Scientist: The target is the bacillithiol system protein YtxJ from Cytophagales: MSYPLNWKSLDTIEEFDRLVETSRDKPALIFKHRPSSPESTHALQTLEADWSISPENLDLYMVDVMKDKDVAEAVTDMAGVINEYPQVLLFADGVTMYDESREMISVKKIKLALKIINRTFKWMETRV
The starting minibinder is: MKSFEEALAEALEALQRPDLPPRERLRAFVAALYRALAGQPEVDPSEIDDALRRIEEEFERRR

The predicted pose of the binder on its target:
């Protein structure tokens, strides 16, 4: 049984700035979505059908790339990646740690990235 | 084809990039470690911990 998904809309630059700061305590995923795109809608449906990440481990955000172009551009500008849709970006510790686009997006890849991020941060803490 | 050892060496080099700020080095390290592990059907947390331990040992050897 999959977890229920609670996407939060990321509508303003101020909300994105807050997301980046909050990512210092808990990782956040941004899904950049174009609702009029069948490819983008299919990717989102597949992601939701396969989803198996507890909401305690990851905050979920969605950007409508046509409605909120300024937010979508700010996200990819900070990440230093090509602006695409559909696209996911995983933020932790105030930076983008993982990104993936189009048909390559999958829950399995997101889970691996999250495991690596969490284990790496734990490893770094025990070394001080 | 790239061996697991070669992928770990890339991750180690990412941490040692003097031209990058610390958080950008960490981002590059995570990306390299992801590439090393992404080909496996399921990656257990212990496999990630083992990779990190191997990298730490190489750090000490290179002192």
């Amino acid at each position: 049984m999959s977890y229920p998904l609670n996407w939060k809309s990321l509508d303003t630059i101020e909300e994105f700035d807050r997301l980046v700061e909050t990512s210092r305590d808990k990782p956040a995923l941004i899904f950049k979505h174009r609702p009029s795109s069948p490819e983008s809608t299919h990717a989102l449906q597949t992601l939701e059908a396969d989803w198996s990440i507890s909401p305690e481990n990851l905050d979920l955000y969605m950007v409508d790339v046509m409605k909120d172009k300024d937010v979508a551009e700010a996200v990819t500008d900070m990440a230093g990646v090509i602006n695409e849709y559909p696209q996911v970006l995983l933020f932790a510790d105030g930076v983008t740690m993982y990104d993936e686009s189009r048909e390559m997006i999958s829950v399995k890849k997101i889970k691996l990235a999250l495991k690596i991020i969490n284990r790496t941060f734990k490893w770094m803490e025990t070394r001080v | 084809m790239k061996s697991f050892e070669e992928a770990l060496a890339e991750a180690l080099e990412a941490l040692q990039r003097p031209d990058l700020p610390p958080r950008e080095r960490l981002r590059a390290f995570v990306a390299a470690l992801y590439r090393a592990l992404a080909g496996q059907p399921e990656v257990d947390p212990s496999e990630i911990d083992d990779a990190l331990r191997r990298i730490e040992e190489e750090f000490e050897r290179r002192r």

Colleague: All the structures and outcomes here are computed predictions, and none is confirmed by experiment.

Scientist: Binder Leu52, in helix 3, rests against target Arg119 and Trp123. Is the L52V variant predicted to be a stronger binder than the starting design?

Colleague: No, far weaker in the prediction, with no reliable placement on the target. Valine is shorter and less suited to a helix, so it probably fills that space poorly. The starting design remains the parent, the best design so far.

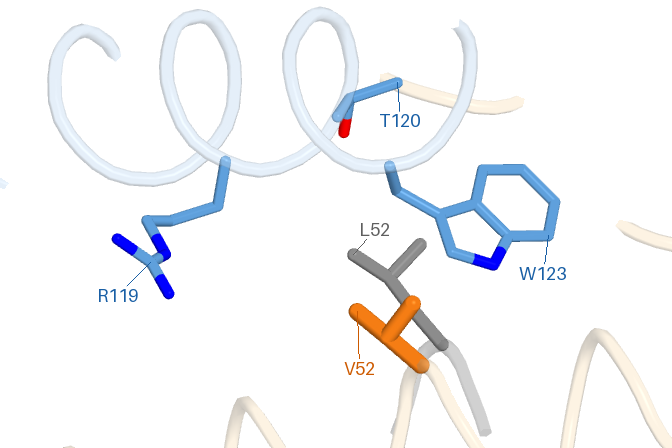
L52V laid onto the parent's pose, with the old side chain gray, the new one orange, and target Arg119, Thr120 and Trp123 blue. Each close-up shows one of several predicted models, with close polar atoms joined by dashes; the discussion ignores those that don't recur across predictions.

Scientist: Binder Tyr34, in helix 2, touches target Tyr98, Lys109, Leu112, Ala113 and Ile116. Changing it along with binder Leu52, is predicted binding tighter or looser after Y34I/L52F?

Colleague: Looser, as modelled, and the binder shifts. Its Ile34 meets target Met97, Tyr98, Ala113, Ile116 and Ile117, while its Phe52 meets target Ile116, Arg119 and Thr120 but leaves Trp123. The new shapes may fit less well, despite a new salt bridge from binder Arg27 to target Asp93.

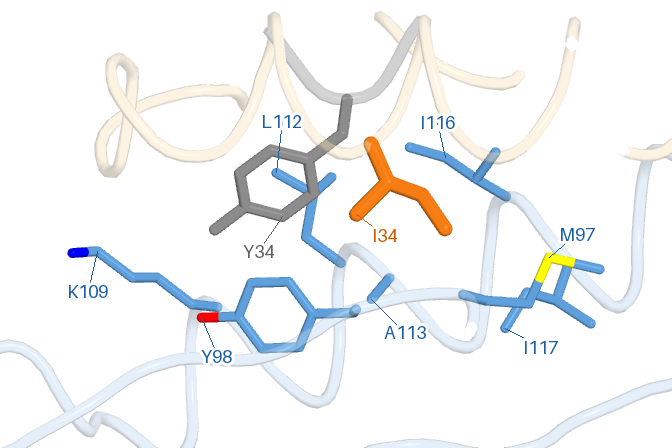
Y34I among target Met97, Tyr98, Leu112, Ala113 and Ile116.

Scientist: Binder Leu15, in helix 1, touches target Trp123, and binder Asp49, in helix 3, forms a salt bridge with target Arg119. Is predicted binding preserved in L15M/D49Q?

Colleague: No, it's predicted to fall sharply, and no dependable complex emerges. Neutral glutamine cannot keep the salt bridge, which is a plausible cause, though the methionine may contribute.

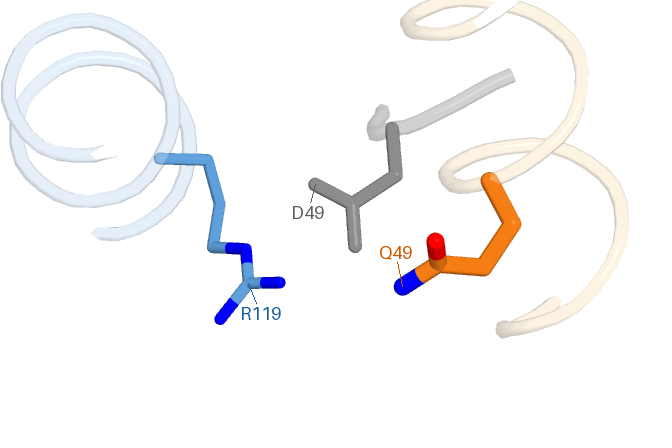
D49Q laid onto the parent's pose, beside target Arg119.

Scientist: E42M/L52Q changes binder Glu42, a loop residue with no steady contact, and the leucine against target Arg119 and Trp123. Is it expected to bind more strongly than the parent?

Colleague: No, the expectation is much weaker binding, with an uncertain pose. Polar glutamine probably substitutes poorly for leucine against a tryptophan ring, but the two mutations aren't separated.

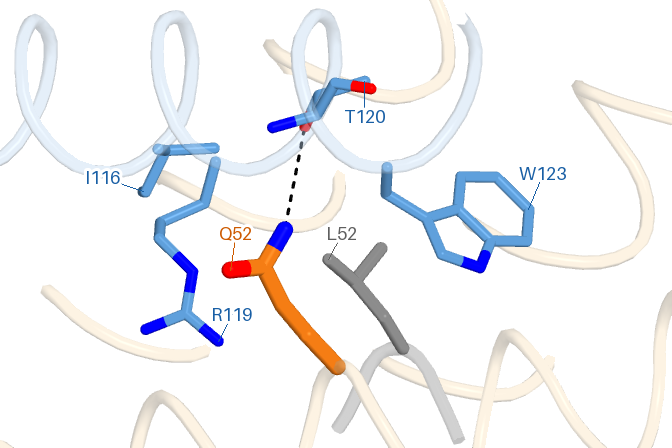
L52Q with target Ile116, Arg119, Thr120 and Trp123.

Scientist: Binder Pro45, in helix 3, only grazes target Arg119. Tighter or looser predicted binding after P45R?

Colleague: Tighter in the prediction, so this becomes the parent. Binder Arg45 lies against target Arg119, while binder Glu56 loses its salt bridge to target Arg127. Arginines can stack despite their like charges, so the added packing may outweigh the repulsion.

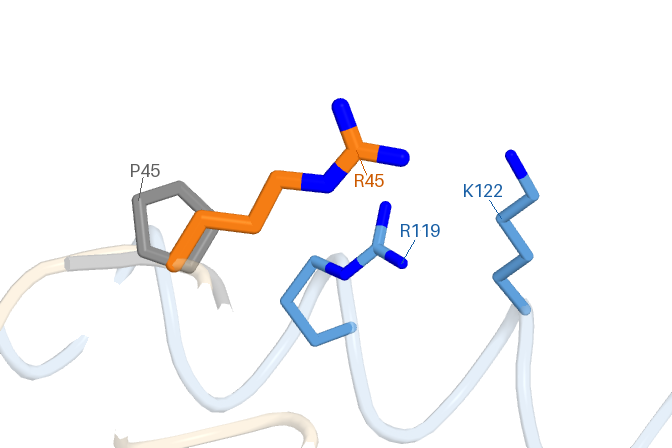
P45R near target Arg119 and Lys122.

Scientist: Binder Pro21 sits in a loop without lasting target contact. Is modelled binding preserved in P21S?

Colleague: Yes, it's predicted to be essentially preserved. Serine makes no steady contact either, which probably explains the indifference. The parent keeps its proline.

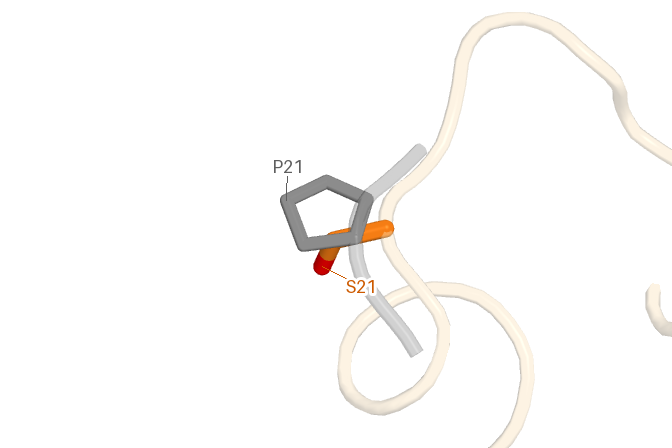
P21S, with no target residue close enough to draw.

Scientist: Binder Ala38, in the loop after helix 2, brushes target Leu112. Is A38V a stronger predicted binder than the parent?

Colleague: No, the two are computed to be about equivalent, so it isn't kept. Binder Val38 and Leu37 both settle against target Leu112, but that extra contact brings no clear benefit.

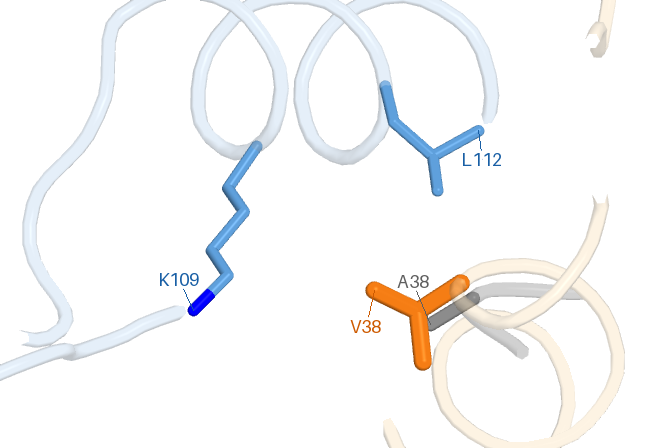
A38V beside target Lys109 and Leu112.

Scientist: Binder Arg45 lies against target Arg119. Should we expect tighter or looser binding after R45Y?

Colleague: Much looser, by the prediction. The tyrosine touches target Lys108 instead, and binder Leu37 gains contact with target Leu112. Leaving target Arg119, which even proline grazes, may be part of the cost.

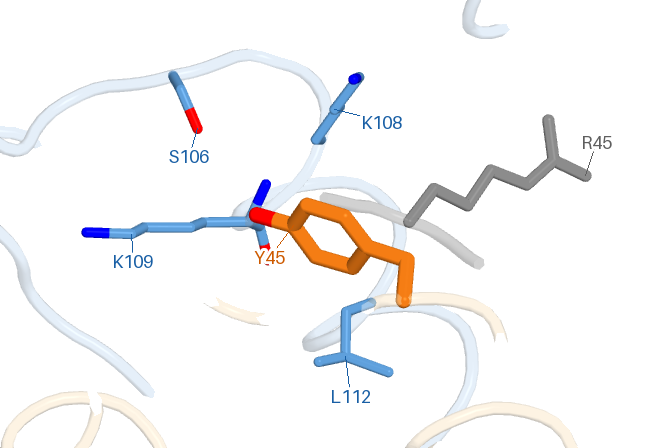
R45Y with the parent laid onto the new pose, near target Lys108, Lys109 and Leu112.

Scientist: In helix 2, binder Val30 touches target Met97 and Thr120, and binder Leu37 touches target Ile116. Does predicted binding hold up in V30N/L37V?

Colleague: No, it's predicted to be greatly reduced, with no convincing pose. Asparagine brings a polar amide to a largely nonpolar patch, and valine has less reach than leucine. Either could be responsible.

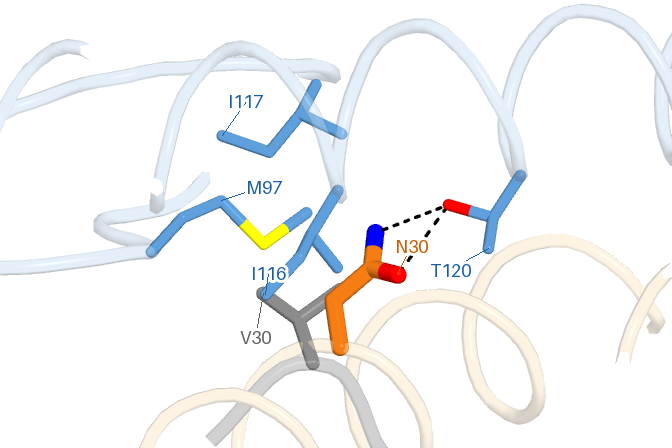
V30N among target Met97, Ile116, Ile117 and Thr120.

Scientist: Binder Leu33, in helix 2, sits against target Ile116, and binder Ala38 skims target Leu112. Is L33H/A38G modelled as a stronger binder?

Colleague: No, it's modelled as far weaker, and its placement is unreliable. Histidine may be too polar beside isoleucine, and glycine may loosen the loop, but their shares are unknown.

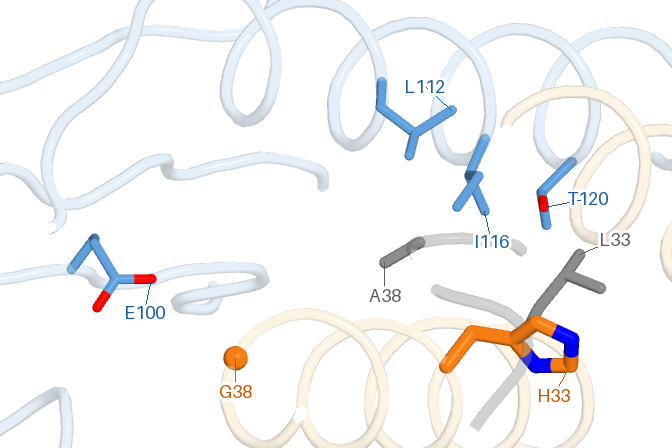
L33H/A38G with target Glu100, Leu112, Ile116 and Thr120.

Scientist: Binder Arg23, in helix 2, touches target Val95 and hydrogen-bonds to the backbone of target Asp93, close to the like-charged target Arg24. Binder Asp49 pairs with target Arg119. Tighter or looser in the prediction after R23M/D49G?

Colleague: Predicted binding is far looser. Methionine keeps only the contact with target Val95, and glycine scarcely reaches target Arg119. Losing the hydrogen bond and salt bridge, and putting flexible glycine in a helix, probably outweighs any relief from repulsion.

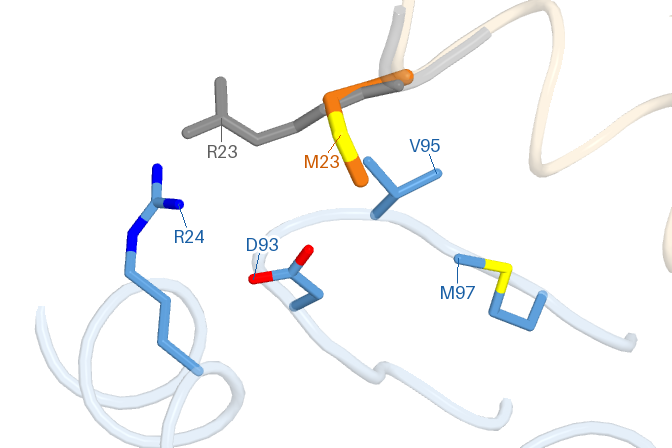
R23M near target Arg24, Asp93, Val95 and Met97.

Scientist: V30L alone changes the binder valine against target Met97 and Thr120. Is computed binding preserved?

Colleague: No, computed binding drops steeply, and no trustworthy pose appears. Leucine is still nonpolar, so this site seems to depend on valine's compact, branched shape.

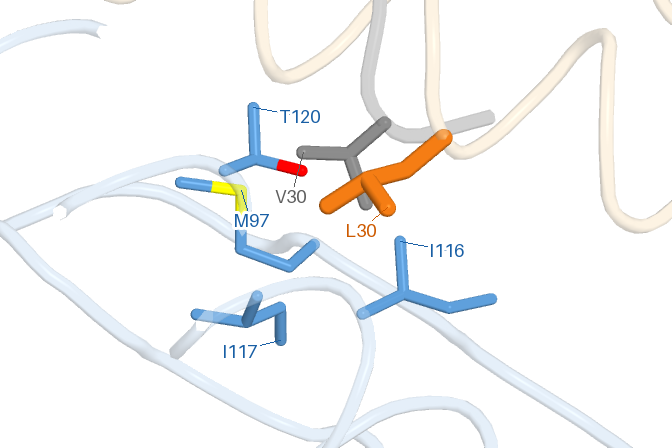
V30L among target Met97, Ile116, Ile117 and Thr120.

Scientist: Binder Leu37 touches target Ile116, while binder Glu42 has no steady partner. Is L37F/E42D predicted to bind more strongly than the parent?

Colleague: Yes, stronger in the prediction, and both mutations join P45R in the new parent. Binder Phe37 lies on target Leu112, binder Asp42 has no steady contact, and binder Pro41 loses its backbone hydrogen bond to target Lys108. The ring may cover the nonpolar surface better, though neither mutation is tested alone.

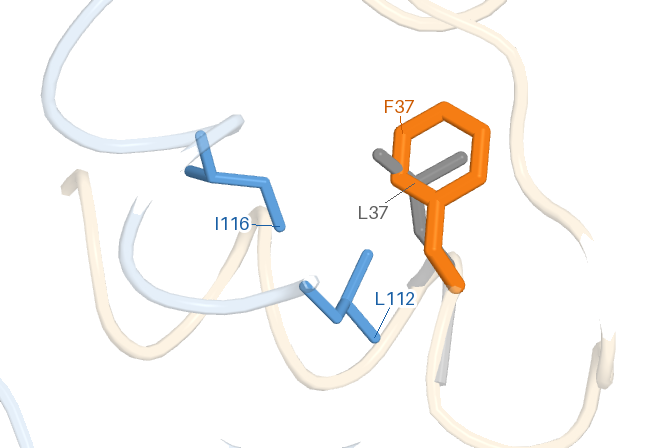
L37F beside target Leu112 and Ile116.

Scientist: Binder Leu15 touches target Trp123, and binder Arg45 touches target Arg119. Tighter or looser modelled binding after L15F/R45P?

Colleague: Neither, really, as modelled, so the parent stays. Binder Phe15 makes no steady contact, binder Pro45 rests on target Arg119, and binder Glu56 regains its salt bridge with target Arg127. Gains and losses may cancel, or both mutations may matter little here.

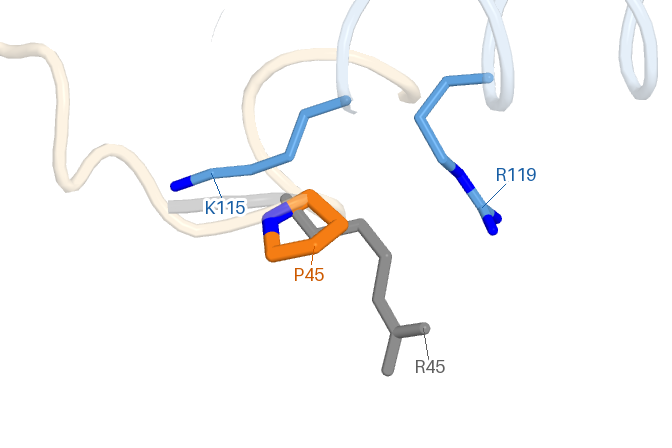
R45P beside target Lys115 and Arg119.

Scientist: A38V/R45P changes the binder alanine that brushes target Leu112 and the binder arginine against target Arg119. Is predicted binding preserved?

Colleague: Preserved and improved, in the prediction, making this the parent. Binder Val38 only grazes target Leu112, and binder Pro45 rests on target Arg119 without a like charge. Binder Phe37 adds target Ile116, while binder Pro41 gains target Leu112 and a backbone hydrogen bond to target Lys115. Binder Leu15, Tyr34 and Val43 lose their contacts with target Trp123, Ile116 and Leu112, respectively. Neither mutation brings a gain in its earlier variant, so the benefit may come from how the loop settles in this combination.

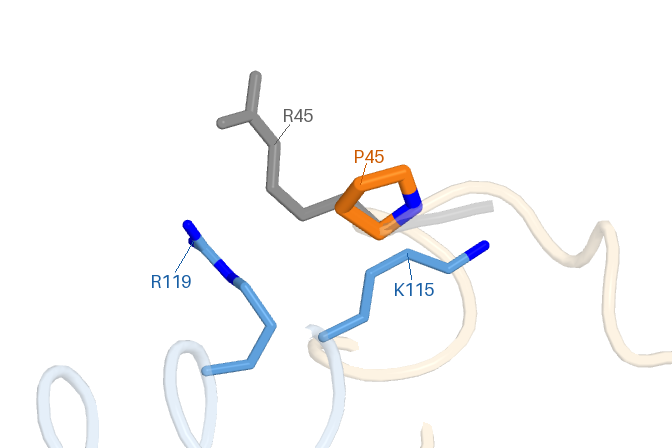
R45P with target Lys115 and Arg119.

Scientist: Binder Arg23 touches target Val95 near target Arg24, and binder Gly39, in the loop, has no steady contact. Is R23P/G39R expected to be a stronger binder?

Colleague: No, it's expected to be far weaker, with no settled pose. Proline may disturb helix 2 or its contact with the target, and the loop may need glycine's flexibility. This variant can't distinguish those explanations.

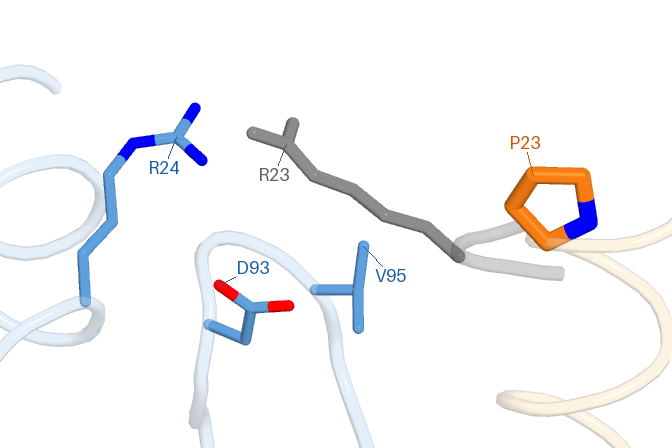
R23P laid onto the parent's pose, near target Arg24, Asp93 and Val95.

Scientist: Binder Val43, in the loop, makes a backbone hydrogen bond to target Lys115, and binder Leu52 still meets target Arg119 and Trp123. Tighter or looser predicted binding after V43D/L52A?

Colleague: Far looser in the prediction, and the binder can't be placed with confidence. Alanine probably leaves a gap where leucine sits, although the new charge in the loop could also hurt.

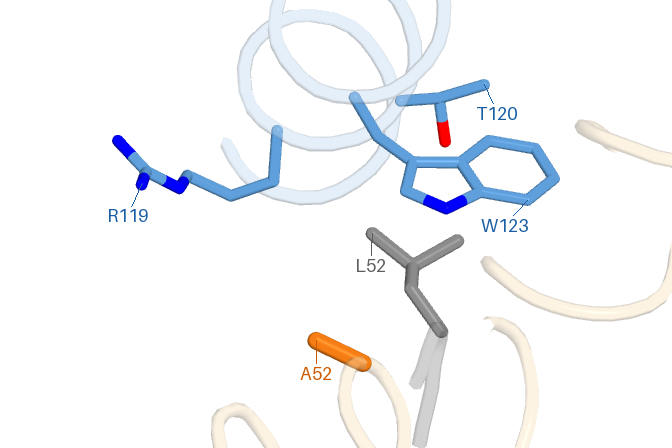
L52A laid onto the parent's pose, with target Arg119, Thr120 and Trp123.

Scientist: Binder Val30 contacts target Met97 and Thr120, and binder Val38 lightly touches target Leu112. Is modelled binding preserved in V30W/V38W?

Colleague: No, modelled binding is greatly reduced, without a credible pose. Tryptophan is probably too bulky at binder position 30, where even leucine fares badly, though the other tryptophan may add to the loss.

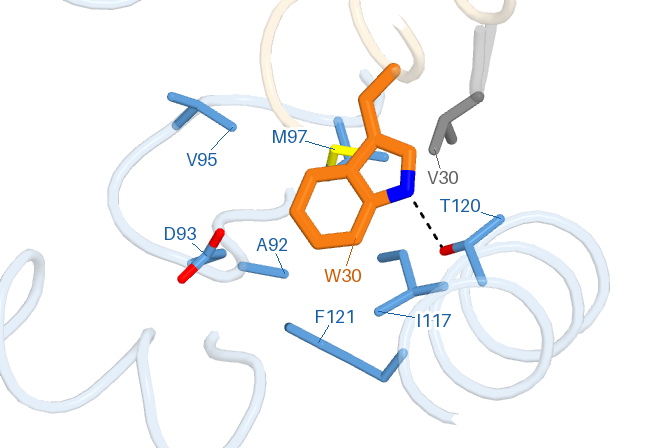
V30W among target Val95, Met97, Ile117, Thr120 and Phe121.

Scientist: Which design comes out best overall?

Colleague: The one carrying L37F/A38V/E42D, with binder position 45 back to its original proline. It is predicted to bind far better than the start, with a confidently modelled interface in which binder Asp42 also forms a salt bridge with target Lys108. Its sequence is: MKSFEEALAEALEALQRPDLPPRERLRAFVAALYRAFVGQPDVDPSEIDDALRRIEEEFERRR

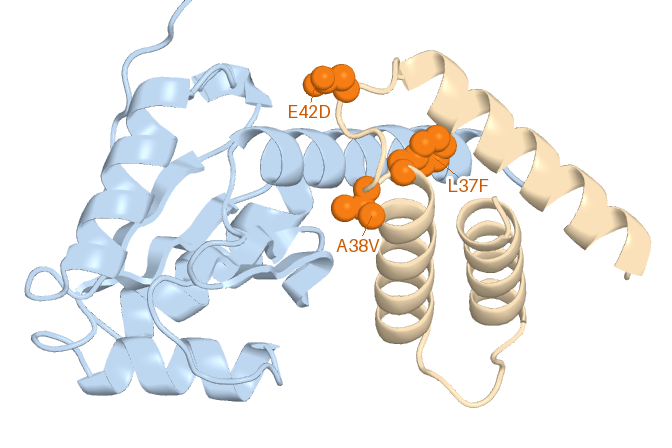
The whole final complex, with the target pale blue, the binder pale orange and the L37F/A38V/E42D side chains as orange spheres.

Scientist: What does this target want from a binder?

Colleague: The predictions favor a closely fitted, largely nonpolar face on binder helix 2. Its Leu26, Phe29, Val30, Leu33, Tyr34 and Phe37 cover target Met97, Tyr98 and the helix surface from Leu112 to Met124, while its Arg27 hydrogen-bonds to the target backbone. On helix 3, they favor binder Leu52 against target Arg119 and Trp123, with acidic binder Asp49 pairing with that arginine. In the binder's loop, Val38 and Asp42 are favored alongside Phe37, though none earns credit alone, and backbone hydrogen bonds reach target Lys115. Binder position 45 takes proline or arginine, depending on its neighbors.

The clearest things to avoid in the binder, from single mutations, are leucine at 30, tyrosine at 45 and valine at 52. Paired mutations also argue, less directly, against polar residues at 30, 33 or 52, and against giving up the salt bridge at 49.